The target is the PX domain of human sorting nexin-10, a member of a family of domains known for recognizing membrane phosphoinositides.

Its sequence is: FVSVWVRDPRIQKEDFWHSYIDYEICIHTNSMCFTMKTSCVRRRYREFVWLRQRLQSNALLVQLPELPSKNLFFNMNNRQHVDQRRQGLEDFLRKVLQNALLLSDSSLHLFLQSHLNS

The site combines strands and loops. The target's Ile11, Lys13 and His18 to Ile21 lie in strands, with Phe16 and Trp17 in the loop between them. Other loops supply Arg44, Lys70 and the stretch from Leu72 to Asn77.

The binder, a helical miniprotein of 63 residues, starts as: MSEETRRLARVIARAMARTPPGKLPPGDDVIREAKRRGVSEETIEGILFNADDVRELARRARQ

The model cannot place this starting binder on the target with confidence. Each new design is made from, and compared with, the best one so far, called the working design. All structures and binding effects described here, however plausible, are computed and not measured.

The first design combines L24F and I47L, both in loops, with E56L in helix 4, and is inferior by the score. These replacements introduce an aromatic ring, shift a side-chain branch and remove a charge. Neither version has a reliable placement on the target, so contacts cannot explain the decline.

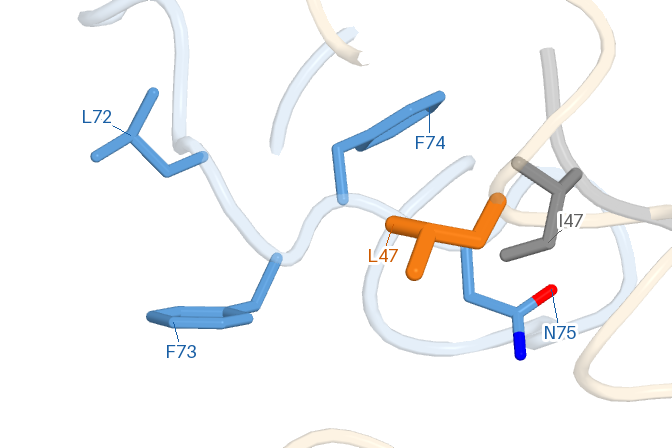
The binder's I47L replacement, with the old side chain in gray, the new one in orange and target residues Leu72, Phe73, Phe74 and Asn75 in blue. Each close-up shows one of several predicted models, with close polar atoms joined by dashes; only those that persist from model to model count as bonds in the text.

With A9I in helix 1 and D52S in helix 4, the binder is less likely to bind, by the model. Its position remains uncertain. Isoleucine generally favors a helix less than alanine does, but there are no dependable contacts from which to infer a cause.

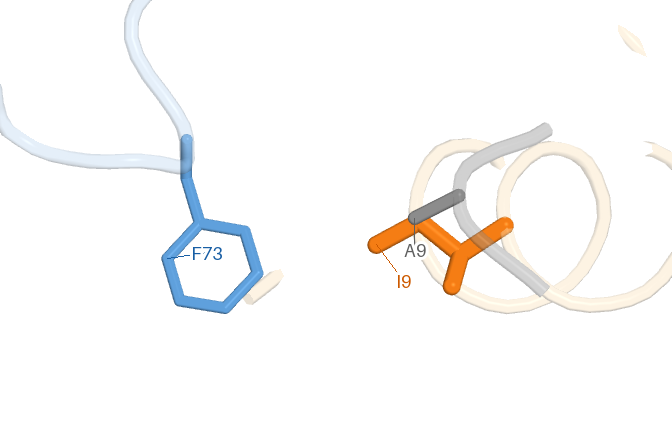
The binder's A9I replacement beside target Phe73.

A design carrying G27R in helix 2, E42L in helix 3 and R60V in helix 4 is slightly inferior by the score. Rearranging the charges on these helices still yields no trustworthy complex, and the small loss goes unexplained.

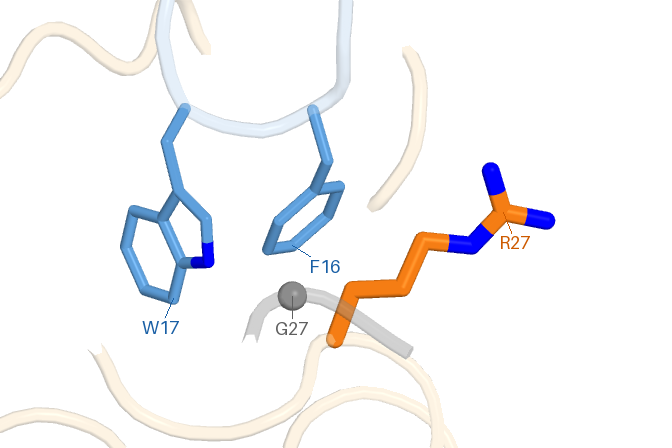
G27R in the binder, shown with target Phe16 and Trp17.

Pairing the loop replacement I47T with D53I in helix 4 gives a binder predicted to bind more weakly. One position becomes more polar and the other hydrophobic, but the model again settles on no clear binding mode. The starting sequence remains the working design.

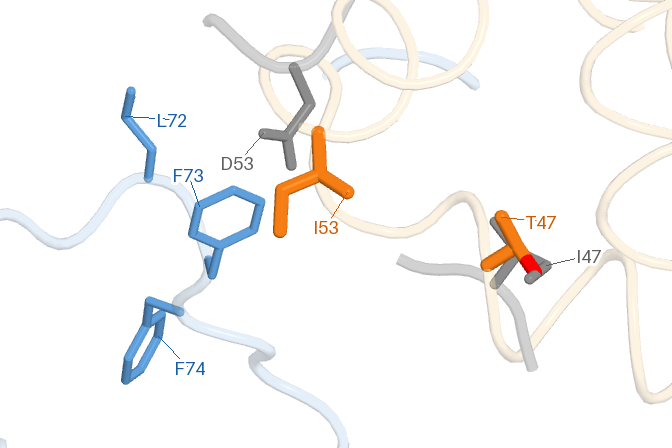
D53I and I47T near target Leu72, Phe73 and Phe74, with the old binder laid onto the new pose.

The next design joins G27P in helix 2 to F49I in the loop before helix 4, and is more likely to bind, by the model. Where there was no reliable placement, a defined interface now appears. The binder's Pro27 rests against target Phe16, while its Ile49 touches target Phe16 and Trp17 and makes backbone hydrogen bonds with target Ser19, including a pairing of the two main chains.

Proline offers a rigid, nonpolar ring that glycine lacks, and isoleucine may fit beside the target's aromatic rings more easily than phenylalanine, letting the backbones approach. Either replacement, or both, could account for the gain. Both enter the working design.

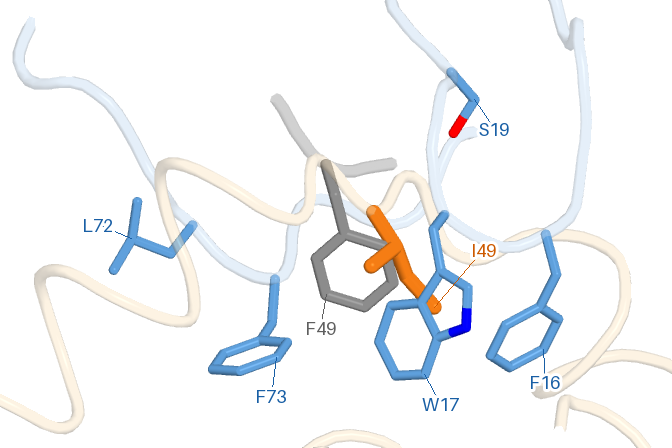
F49I in the binder, with target Phe16, Trp17, Ser19, Leu72 and Phe73.

Making P27F in helix 2, I47H in the loop and A51N in helix 4 produces a design that is far inferior by the score. In the working design, Pro27 meets target Phe16, Ile47 lies against target Phe73 and Asn75, and Ala51 both touches target Trp17 and shares a backbone hydrogen bond with it. After the replacements, the model can no longer place the binder reliably. Added bulk at 27 or added polarity at 47 and 51 may disturb this largely nonpolar fit, though their effects cannot be separated.

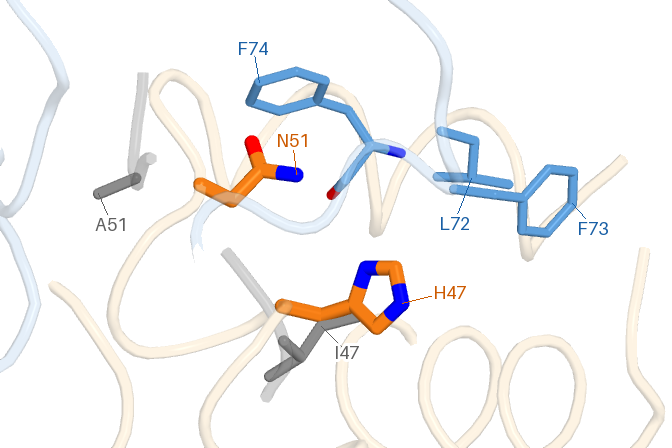
I47H and A51N near target Leu72, Phe73 and Phe74, with the old binder superimposed on the new pose.

With L48V in the loop and A51V in helix 4, the binder is predicted to bind more tightly. Like the leucine before it, Val48 contacts target Ile11, Ile21 and Phe74 and pairs its backbone with that of Phe74, but it also reaches target Tyr20. Val51 stays against target Trp17 and adds target His18, although alanine's backbone bond to Trp17 is not seen in this design.

Valine is compact and favors an extended backbone, so at 48 it may seat the loop closer to the target's strand. At 51 it offers more nonpolar surface than alanine. The gain belongs to the pair, and both are carried forward.

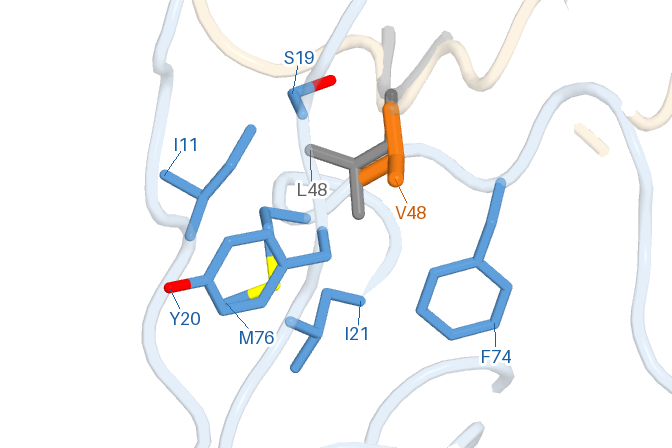
The binder's L48V replacement among target Ile11, Ser19, Tyr20, Ile21, Phe74 and Met76.

A design with A9F in helix 1, I31K in helix 2 and E45N in helix 3 is about equal by the score and is not kept. Each position retains its target partner: 9 touches Phe73, 31 touches Phe16, and 45 makes a backbone hydrogen bond to Lys13. Lysine's hydrocarbon stem may stand in for isoleucine, and a backbone bond need not depend on the side chain. Elsewhere, contacts with the target's aromatic rings are both gained and lost.

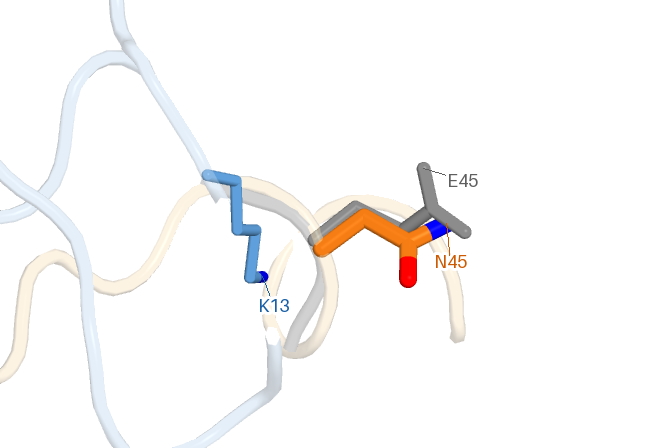
E45N in the binder, beside target Lys13.

Introducing T43Y in helix 3 and L57F in helix 4 leaves the binder about as likely to bind, by the model. Tyr43 lies against target Asn75 in place of threonine's backbone hydrogen bond, and Phe57 covers target Leu72 as leucine did. The bond to target Lys13 passes from binder Glu45 to Ile47. Despite some new packing elsewhere, the larger rings bring no evident advantage, and the working design stands.

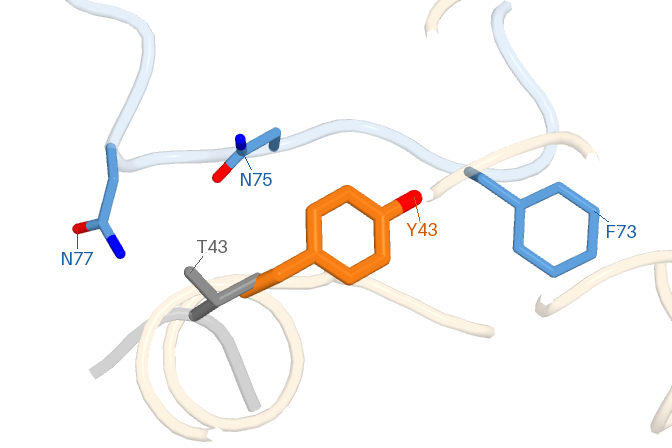
The binder's T43Y replacement with target Phe73, Asn75 and Asn77.

When A9F in helix 1 is paired with the loop replacement K23R, predicted binding is essentially unchanged. Neither lysine nor arginine at 23 has a lasting contact with the target. Phe9 meets target Phe73 as alanine did, while binder Ile12 and Ile47 lose that ring and Val51 loses target Trp17. The larger side chain may simply displace existing packing. Neither replacement is retained.

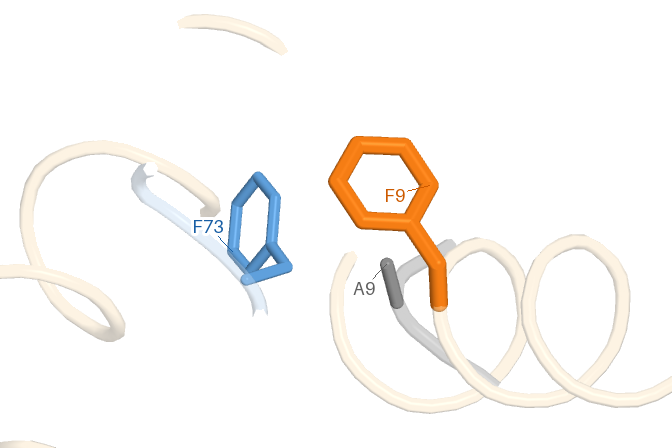
A9F in the binder, next to target Phe73.

Combining A9F with the loop replacement I49V gives a design roughly level by the score. Phe9 now touches target Leu72 as well as Phe73. Val49, a carbon shorter than isoleucine, gives up target Phe16 but keeps Trp17 and the backbone bonds to Ser19. Binder Ile12 shifts from target Phe73 to Phe16, perhaps compensating. The working design stays as it is.

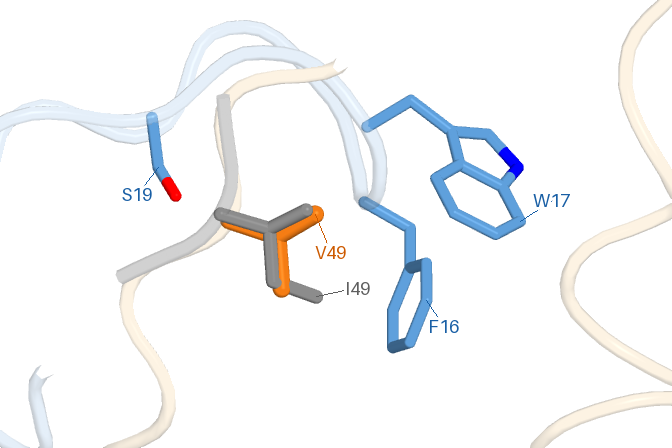
I49V in the binder, with target Phe16, Trp17 and Ser19.

A binder bearing E42A in helix 3 and I47A in the loop is predicted to bind about as tightly as the working design. Ala42 preserves glutamate's backbone hydrogen bond to target Asn77. Ala47 only grazes the surface where isoleucine pressed on target Phe73, but binder Leu8 now reaches that ring and Arg60 reaches target Leu72. Binder Val51 loses its packing against target Trp17 and His18. Neither trimmed side chain seems essential, though the design is not adopted.

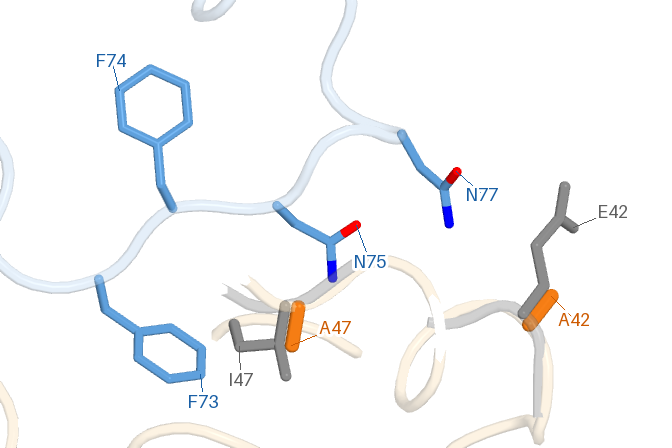
The binder's I47A and E42A replacements with target Phe73, Phe74, Asn75 and Asn77.

The design with T43Q in helix 3 and N50D in the loop is comparable by the score. Gln43 keeps the backbone bond to target Asn75 and adds another hydrogen bond to it. Whereas Asn50 scarcely reached target Lys70, Asp50 forms a salt bridge with it, as does binder Asp52. These polar gains may be offset by the cost of shedding water, or by the packing lost at binder Ile12 and Val51. The pair is set aside.

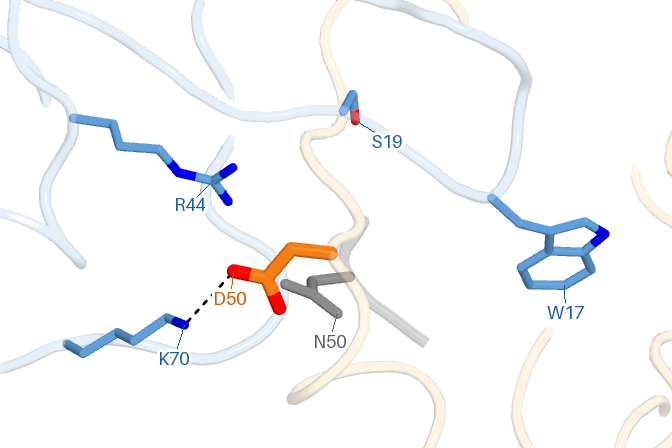
N50D in the binder, shown with target Trp17, Ser19, Arg44 and Lys70.

With M1H at the amino terminus and T43E in helix 3, the binder is again about as likely to bind, by the model. His1 settles against target Phe73, which methionine only brushed, but binder Ile12 and Ile47 leave it. Glu43, like glutamine, adds a hydrogen bond to target Asn75 without a net benefit to the design. Neither replacement is carried forward.

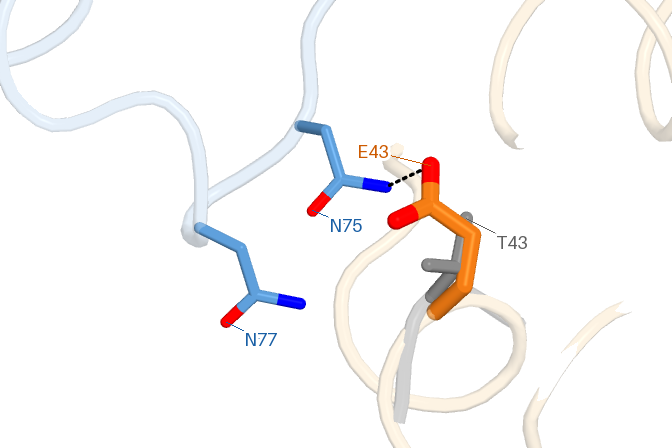
The binder's T43E replacement beside target Asn75 and Asn77.

A design combining I31M in helix 2, E42R in helix 3 and I47A in the loop is superior by the score. Met31 keeps isoleucine's contact with target Phe16. Arg42 retains the backbone bond to target Asn77 and also lies against that residue. Ala47 gives up close packing on target Phe73, while binder Leu8 gains that ring and Arg60 gains target Leu72.

A small residue at 47 may leave room for helix 1 to approach. Yet I47A produced no gain when paired with E42A, so it cannot take the credit alone. All three replacements enter the working design.

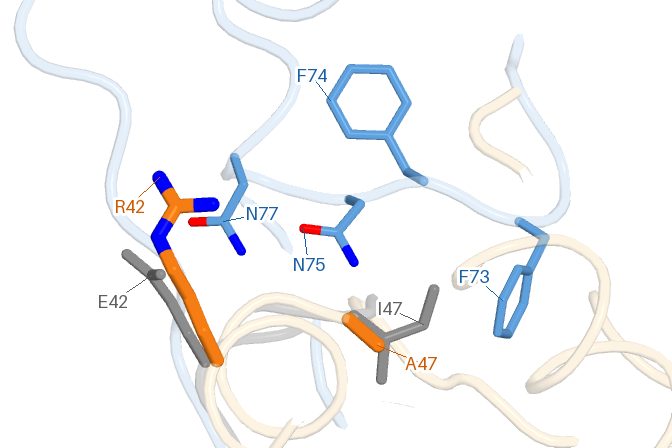
I47A and E42R in the binder, with target Phe73, Phe74, Asn75 and Asn77.

Applying R42E and A47I, which restore the earlier residues while leaving Met31 in place, gives a binder predicted to bind more weakly. Glu42 makes the same kinds of contact with target Asn77 as arginine, and Ile47, like alanine, only skims the target. The clearer difference lies in helix 1, where binder Thr5, Leu8 and Ile12 all lose target Phe73, although Met1 gains it. This suggests that Arg42 and Ala47, singly or together, help position that helix, and that Met31 alone does not explain the preceding gain.

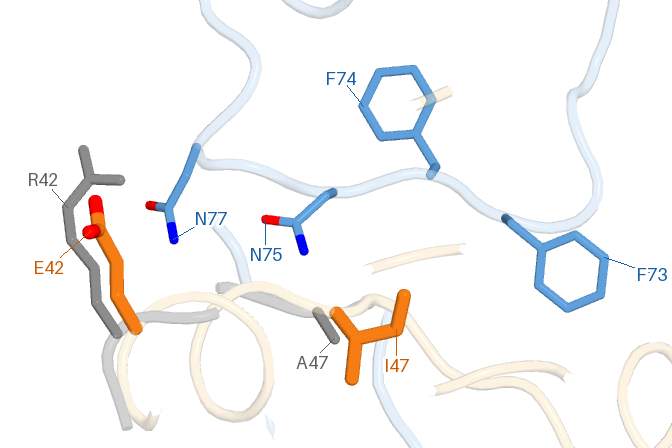
A47I and R42E in the binder, with target Phe73, Phe74, Asn75 and Asn77.

The best design overall therefore carries G27P, I31M, E42R, I47A, L48V, F49I and A51V. It is far superior to the start by the score, and its interface is predicted with moderate confidence.

Its sequence is: MSEETRRLARVIARAMARTPPGKLPPPDDVMREAKRRGVSERTIEGAVINVDDVRELARRARQ

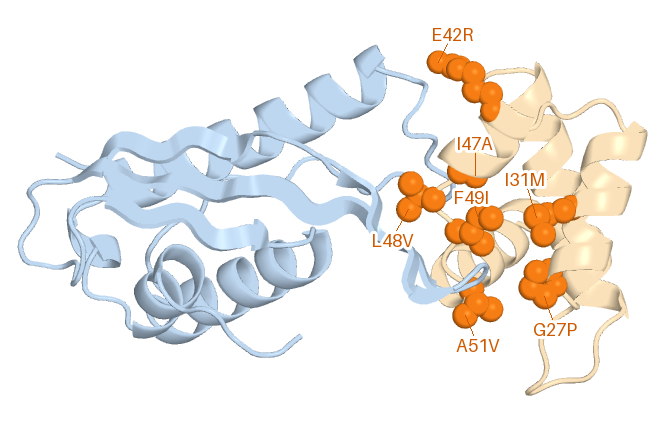
The whole final complex, with the target in pale blue, the binder in pale orange and the side chains that differ from the start as orange spheres.

For this target, the predictions favor a binder loop that pairs with the target's backbone and presents compact hydrophobic side chains. Binder Val48 bonds to target Phe74 and fits against Ile11, Tyr20 and Ile21. Binder Ile49, where valine also appears tolerated, bonds to target Ser19, and in the best design Val51 bonds to target Trp17. Around this loop, the target's aromatic rings call for largely nonpolar cover: binder Pro27, Val30 and Met31 for Phe16; Ile12, Met16, Leu24 and Pro25 for Trp17; and Thr5, Leu8, Ala9, Ile12 and Leu57 for Phe73. Helix 4 also covers target Leu72 and sets its Asp53 against target Lys70.

Helix 3 contributes mainly backbone hydrogen bonds and accepts varied side chains at 43 and 45, while arginine at 42 is favored together with alanine at 47. Designs with larger rings at 9, 43 or 57, or with extra polar bonds to target Asn75 and Lys70, show no predicted advantage. What the predictions most disfavor is the combination of a bulky ring at 27 with polar residues at 47 and 51, where the binder meets the target's aromatic loops.